# Redesigning a minibinder against a viral HTH hxlR-type protein

The target is a viral HTH hxlR-type domain-containing protein.

Target sequence: MTYSNGYRTRRGILNVLLHYHRENTEATNVMILSDLRGRYGMDIKYIGYELRKLAADGMIKRRVYPRERKRDTYSLTDKALNTYKEWII

Starting minibinder: SKEVEKELKEIAKKDKSLSVEEMKEIIEKNKKEVKKGLREAKKEGKSEEDIKKFFRSIAENVILNVENLEFVKVLLKVLKKTYYEYKKELNQ

In silico complex, binder last:
């Protein structure tokens, strides 16, 4: 059994976070969802599972705002950047 | 090149859903797209930053749509080399 749609969503999240990395910016869940829709036409309501899987794989890190969790931000780890380094021009 | 062919053969051994021939076709299609975009950017006098954004969009599309990660790596390496070599060629 394959989960081929899941990989596309995770790749989209990585692409979005690469854009924010170039801007020296971290992204909230809402910012990621907006960019997935705007850049790739992905009409996805929930990305929590994919974010957790990327974090578990060491590709992204989460900055937690305990009193206002909607402000939590995500960014690429050094592992992710090293994996895609020849793609950053 | 010989190095790229070798890498594709190793990928095909590990992932039976991909053939060397299919991967070569995908590489050549994307190389042509990079070259076409560079020719159009030169004709239109696009800025260096706009040309880089064009390449980034091709790379993002590869990352988004090519499931096999080892093939993504090989493909983007080839496309980056194509970008710099052809850009240099167009400026001669």
């Amino acid at each position: 059994m394959t989960y081929s749609n899941g990989y596309r969503t995770r790749r989209g999240i990585l692409n979005v976070l690469l854009h924010y990395h170039r801007e020296n910016t971290e992204a909230t869940n809402v910012m990621i969802l907006s960019d997935l829709r705007g850049r790739y036409g992905m009409d996805i309501k929930y990305i929590g599972y994919e974010l957790r899987k990327l974090a578990a794989d060491g590709m992204i890190k989460r900055r937690v705002y305990p009193r206002e969790r909607k402000r939590d931000t995500y960014s690429l780890t050094d592992k992710a950047l090293n994996t895609y380094k020849e793609w950053i021009i | 090149s010989k190095e790229v062919e070798k890498e594709l053969k190793e990928i095909a051994k590990k992932d039976k859903s991909l053939s060397v021939e299919e991967m070569k076709e995908i590489i050549e299609k994307n190389k042509k797209e990079v070259k076409k975009g560079l020719r159009e950017a030169k004709k239109e006098g696009k800025s260096e930053e706009d040309i880089k954004k064009f390449f980034r969009s091709i790379a993002e599309n590869v990352i988004l749509n090519v499931e096999n990660l080892e093939f993504v790596k090989v493909l983007l390496k080839v496309l980056k080399k194509t970008y710099y070599e052809y850009k240099k060629e167009l400026n001669q």

Every structure and binding outcome described here is computed, not measured.

## R56K

Problem: The starting design is the first parent, the best design so far. What happens when Arg56 in its helix 3 becomes lysine?

Solution: The candidate is predicted to bind worse and is dropped. Arg56 lies against target Arg22, despite their like charges, and hydrogen-bonds to the backbone of target Ile89. Lysine touches target Ile88 instead, apparently keeping the repulsion from Arg22 without the contacts that offset it.

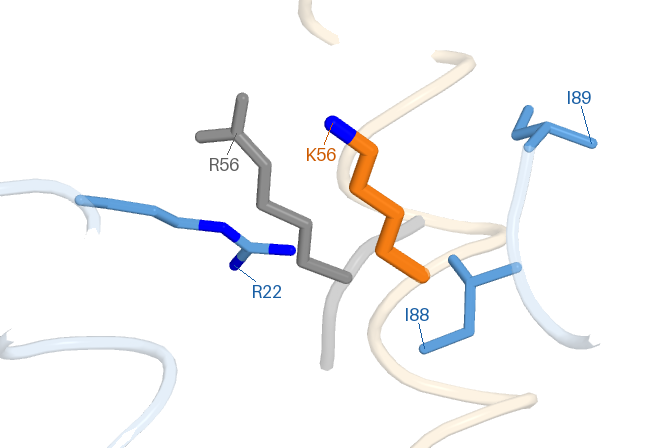
R56K, with the old side chain in gray, the new one in orange and target Arg22, Ile88 and Ile89 in blue. These views use one predicted model apiece and draw its polar contacts as dashes; the text goes by what most predictions agree on, which may be fewer bonds.

## V66W/E67D

Problem: How do tryptophan at 66 and aspartate at 67 fare in the loop between binder helices 3 and 4?

Solution: The predicted effect is negative, so the parent stays. Both positions keep their backbone hydrogen bonds to target Arg11, and Asp67 still meets target Tyr7. However, binder Leu64 loses target Met42 and binder Val72 loses target Trp87, suggesting that the altered loop disturbs nearby packing.

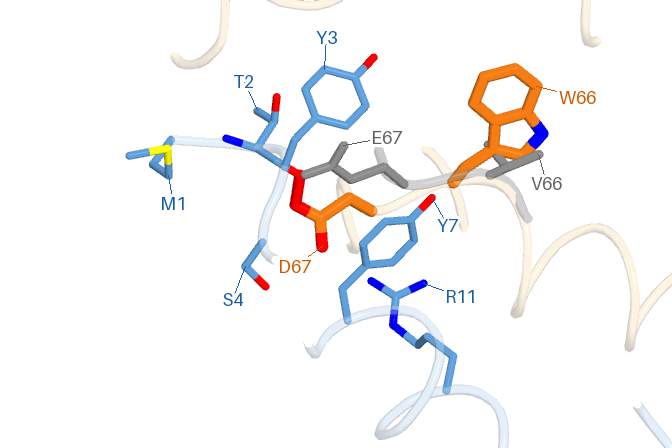
V66W/E67D with target Tyr7, Arg11 and the target's N-terminal residues.

## R56A/L69Y

Problem: What if Arg56 shrinks to alanine while Leu69, in helix 4, becomes tyrosine?

Solution: The pair is predicted to be harmless but no improvement, and is not kept. Alanine removes the like charge beside target Arg22, along with close packing there and the hydrogen bond to target Ile89. Tyr69 reaches target Trp87, whereas leucine only grazes target Arg11. Gains and losses may cancel.

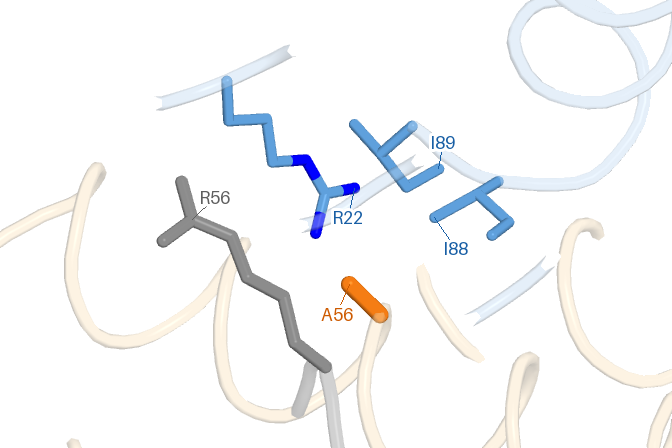
R56A with target Arg22, Ile88 and Ile89.

## K52M/E60L

Problem: What follows when two charged residues of helix 3, Lys52 and Glu60, become methionine and leucine?

Solution: The candidate comes out behind in the prediction and is set aside. Met52 hardly reaches target Ile89, on which the lysine rests. Leu60 meets target Tyr40 but gives up the packing and backbone hydrogen bond with target Asn15. Either replacement could be responsible.

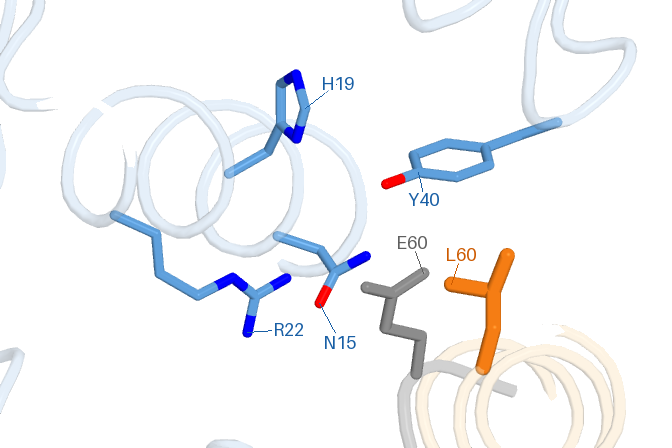
E60L with target Asn15, His19, Arg22 and Tyr40.

## R56I/L69E

Problem: How does the binder respond to isoleucine at 56 together with glutamate at 69?

Solution: It is predicted to bind more tightly and becomes the parent. Ile56 lays a nonpolar side chain against target Arg22, Trp87 and Ile89, without arginine's repulsion. Glu69 forms a salt bridge with target Arg11, hydrogen-bonds to target Tyr84 and touches target Thr83, while binder Val72 moves from target Trp87 to Tyr84. Both replacements look chemically suitable, but neither can be credited alone.

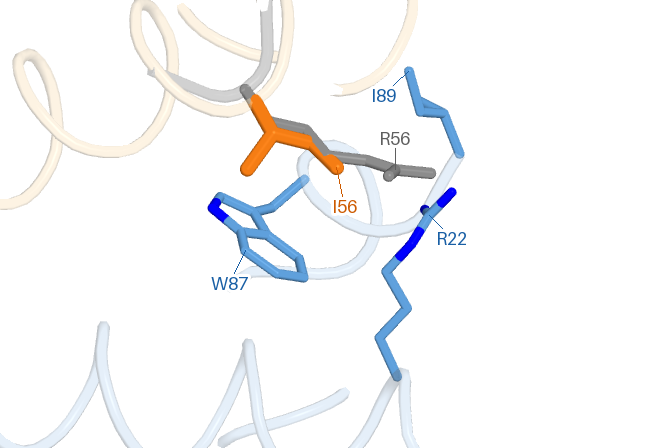
R56I with target Arg22, Trp87 and Ile89.

## V72L/K77R

Problem: What comes of changing Val72 to leucine and Lys77 to arginine in helix 4?

Solution: Predicted binding is weaker, and the parent stands. Position 72 trades target Tyr84 for Trp87, and Arg77 lacks the lysine's contact with target Glu86. The binder shifts, and its Ile56 and Ala59 leave Trp87, perhaps because the larger leucine competes for that ring.

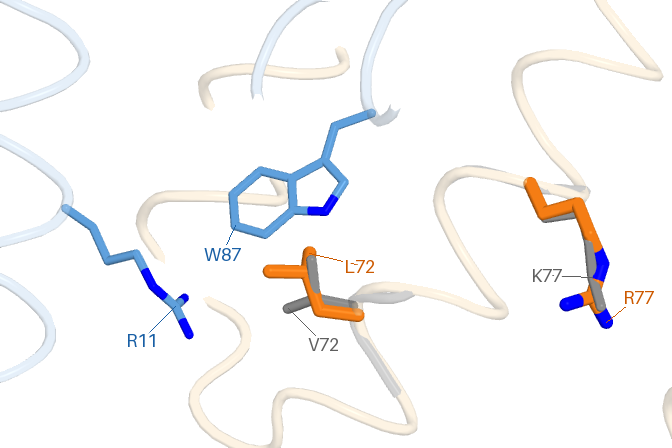
V72L/K77R with target Arg11 and Trp87, the old binder superimposed on the new pose.

## I63W

Problem: What does tryptophan do in place of Ile63 in helix 3?

Solution: It is predicted to be very harmful and is discarded. Ile63 nestles among target Arg11, Asn15, Tyr84 and Trp87. Tryptophan keeps Arg11 and hydrogen-bonds to Tyr84, but loses the other packing. The binder repositions, with its Ile56 and Ala59 leaving Trp87, which suggests that the indole is too large for this space.

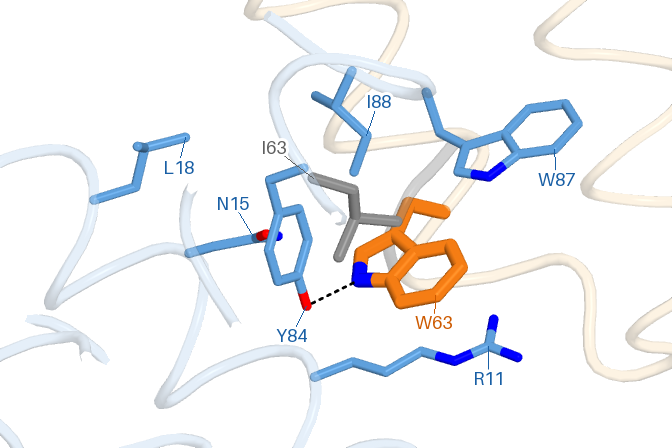
I63W with target Arg11, Asn15, Tyr84 and Trp87.

## F54L/E60D

Problem: Does it matter if Phe54 becomes leucine and Glu60 becomes aspartate, both in helix 3?

Solution: The prediction is essentially unchanged, so the parent is retained. Neither residue at 54 holds a target contact. Asp60 still engages target Asn15 and Tyr40, though without glutamate's hydrogen bond to the tyrosine. A shorter acid seems tolerable on this polar patch.

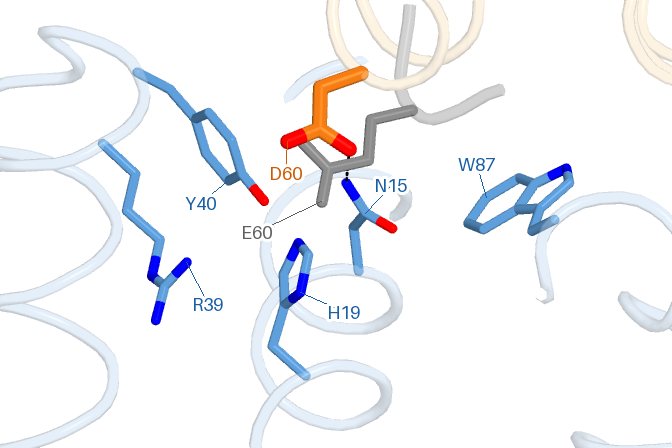
E60D with target Asn15, His19, Arg39 and Tyr40.

## V66K

Problem: What is the effect of lysine in place of the binder's loop residue Val66?

Solution: The candidate is predicted to bind worse, and valine stays. The backbone hydrogen bond to target Arg11 survives, but binder Glu69 loses its salt bridge to that arginine and its hydrogen bond to target Tyr84. The added positive charge may distract Glu69, or the loop may simply accommodate larger residues poorly.

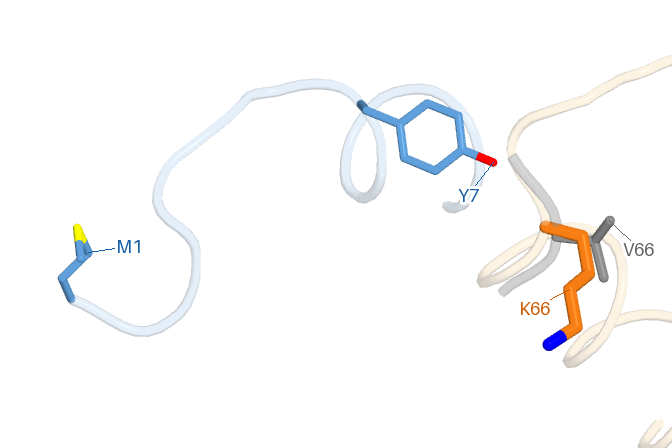
V66K with target Met1 and Tyr7.

## E69L/L76N

Problem: In helix 4, what if position 69 returns to leucine while Leu76 becomes asparagine?

Solution: The predicted effect is strongly negative, and neither is kept. Leu69 touches target Tyr84 but cannot hydrogen-bond to it or pair with target Arg11. Position 76 moves from target Glu86 to Trp87, putting a polar amide against an aromatic ring. Losing the acid plausibly matters, although Asn76 may share the blame.

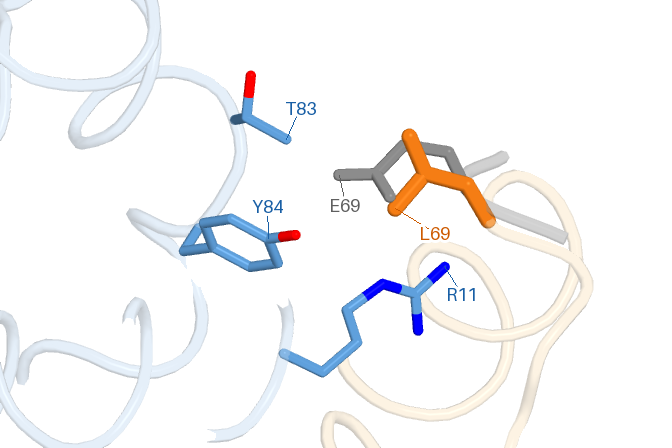
E69L with target Arg11, Thr83 and Tyr84.

## I63V

Problem: How does valine, one carbon smaller, compare with Ile63?

Solution: It comes out ahead in the prediction and joins R56I/L69E in the parent. Val63 keeps the backbone hydrogen bond to target Arg11 and the packing against target Arg11, Asn15 and Tyr84, while letting go of target Trp87. No added contact at this position explains the gain; the smaller side chain may ease crowding.

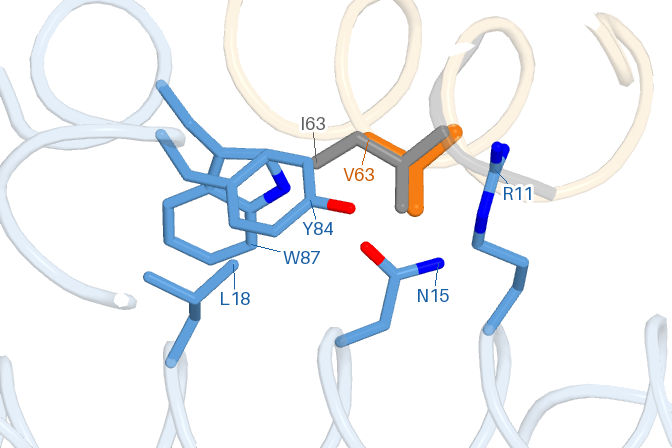
I63V with target Arg11, Asn15, Tyr84 and Trp87.

## E49I/F55L

Problem: What results from isoleucine for Glu49 and leucine for Phe55 in helix 3?

Solution: The candidate is predicted to bind much more weakly and is dropped. Ile49 cannot make the glutamate's salt bridge to target Arg22. Binder Glu60 takes over that pairing but leaves target His19 and Tyr40, while position 55 switches from target Ile89 to Trp87. The new contacts apparently fail to replace the old ones.

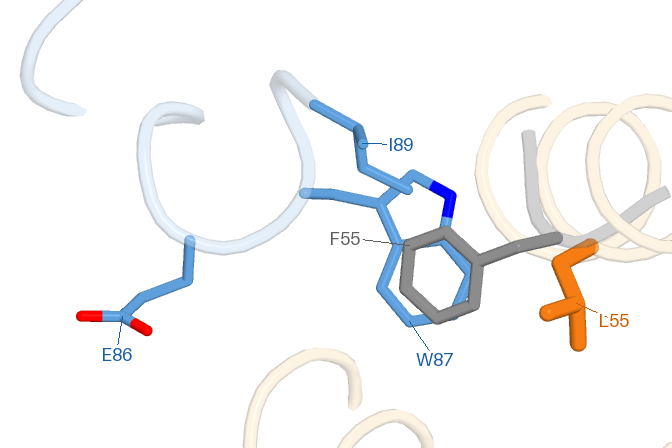
F55L with target Glu86, Trp87 and Ile89.

## F55W/V66I

Problem: What happens when Phe55 grows to tryptophan and the loop's Val66 to isoleucine?

Solution: This pair falls far behind in the prediction, leaving the parent in place. Trp55 still rests on target Ile89, and Ile66 keeps the backbone bond to target Arg11, so their own contacts do not explain the result. Added bulk may act indirectly, since binder Ile56 loses target Trp87 and binder Val63 loses target Asn15.

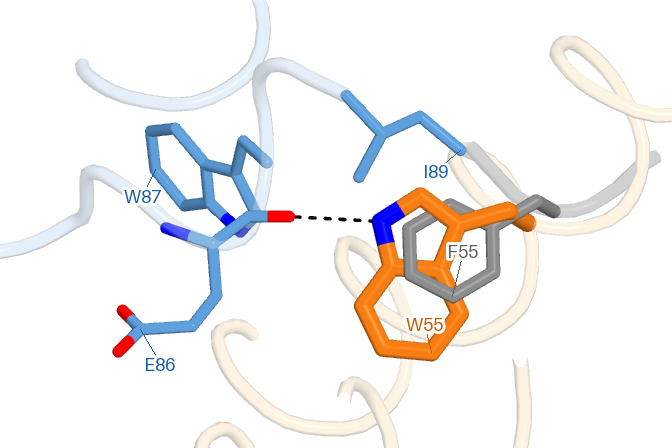
F55W with target Glu86, Trp87 and Ile89.

## S57D/V63I

Problem: How does helix 3 take aspartate at 57 combined with a return to isoleucine at 63?

Solution: Predicted binding is far worse, so neither is carried forward. Position 57 has no lasting target contact either way. Ile63 regains target Trp87, but binder Glu49 loses its salt bridge to target Arg22 and binder Glu60 its packing with target Tyr40. This fits the preference for valine, though Asp57 may add its own cost.

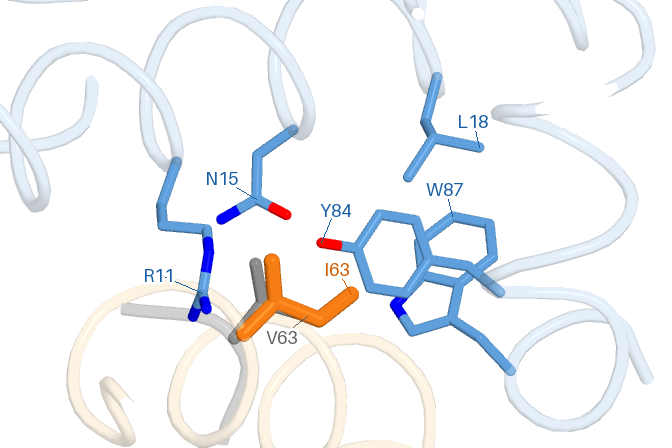
V63I with target Arg11, Asn15, Tyr84 and Trp87.

## E49N/K80E

Problem: What if Glu49 becomes neutral asparagine and Lys80, in helix 4, becomes glutamate?

Solution: The combination is predicted to be very harmful and is rejected. In the parent, Glu49 pairs with target Arg22 and Lys80 with target Glu86. The candidate cannot be placed reliably on the target, so its contacts are unknown. Removing one attraction and turning the other into repulsion is a plausible cause.

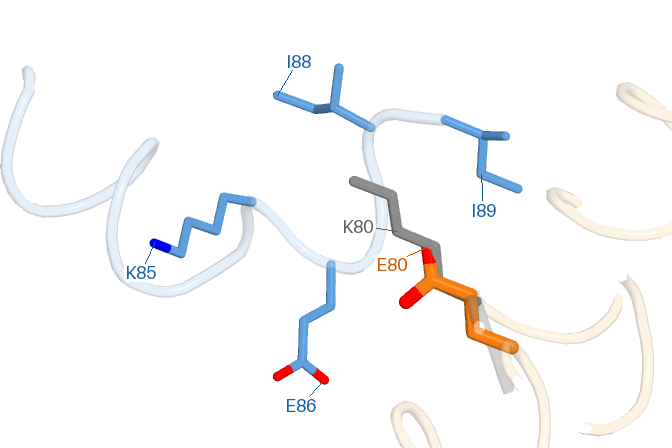
K80E with target Lys85, Glu86, Ile88 and Ile89.

## V63K

Problem: How does lysine fare in place of the binder's Val63?

Solution: It is predicted to bind far more weakly, and valine remains. Lys63 hydrogen-bonds to target Asn15 and the backbone of target Trp87, but loses valine's packing against target Arg11, Asn15 and Tyr84. Binder Ile56 and Ala59 also leave Trp87. As with tryptophan, new hydrogen bonds seem unable to compensate for an oversized side chain.

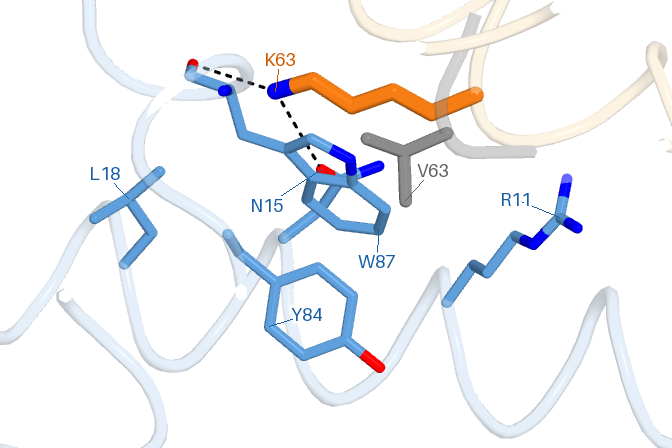
V63K with target Arg11, Asn15, Tyr84 and Trp87.

## E69R

Problem: What does reversing the charge of Glu69 in helix 4 do?

Solution: The predicted effect is strongly negative, so glutamate is retained. In this parent, Glu69 rests on target Thr83 and no longer shows a steady salt bridge with target Arg11. Arg69 nevertheless brings a positive charge close to Arg11, making repulsion a likely cause. Farther away, binder Glu49 loses its pairing with target Arg22.

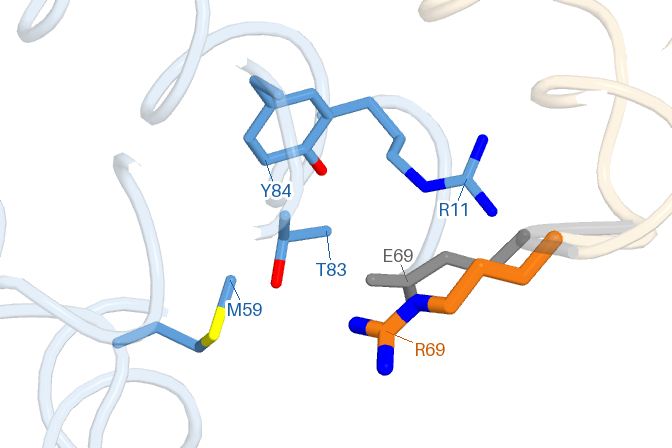
E69R with target Arg11, Met59, Thr83 and Tyr84.

## What this target wants from a binder

The best design carries R56I/I63V/L69E. It is predicted to bind far better than the start, with a confidently modelled interface.

Final minibinder: SKEVEKELKEIAKKDKSLSVEEMKEIIEKNKKEVKKGLREAKKEGKSEEDIKKFFISIAENVVLNVENEEFVKVLLKVLKKTYYEYKKELNQ

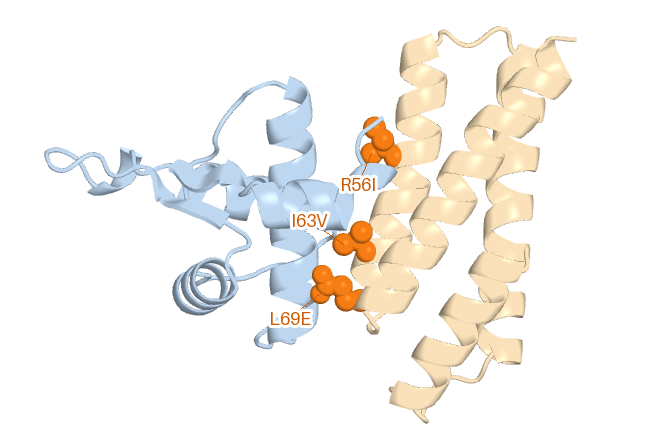
The final complex, with the target in pale blue, the binder in pale orange and side chains that differ from the start as orange spheres.

The predictions favor moderately sized nonpolar residues along helix 3. Binder Phe55, Ile56 and Ala59 together cover target Trp87 and Ile89, while binder Val63 fits among target Arg11, Asn15 and Tyr84. Position 63 gives the clearest lesson: valine is preferred to isoleucine, and tryptophan and lysine are strongly disfavored.

Around this core, the predictions favor complementary charges, though much of the evidence comes from paired replacements. Binder Glu49 pairs with target Arg22, and binder Lys80 with target Glu86. Binder Glu60 engages target Asn15, His19, Arg39 and Tyr40, and binder Glu69 sits near target Arg11.

The binder's loop grips target Tyr7 and Arg11 through its backbone, and no candidate with a larger residue at 66 matches its parent. The predictions argue against extra bulk at 63 or 66, positive charge at 56 or 69 near the target's arginines, and removal of the flanking salt bridges.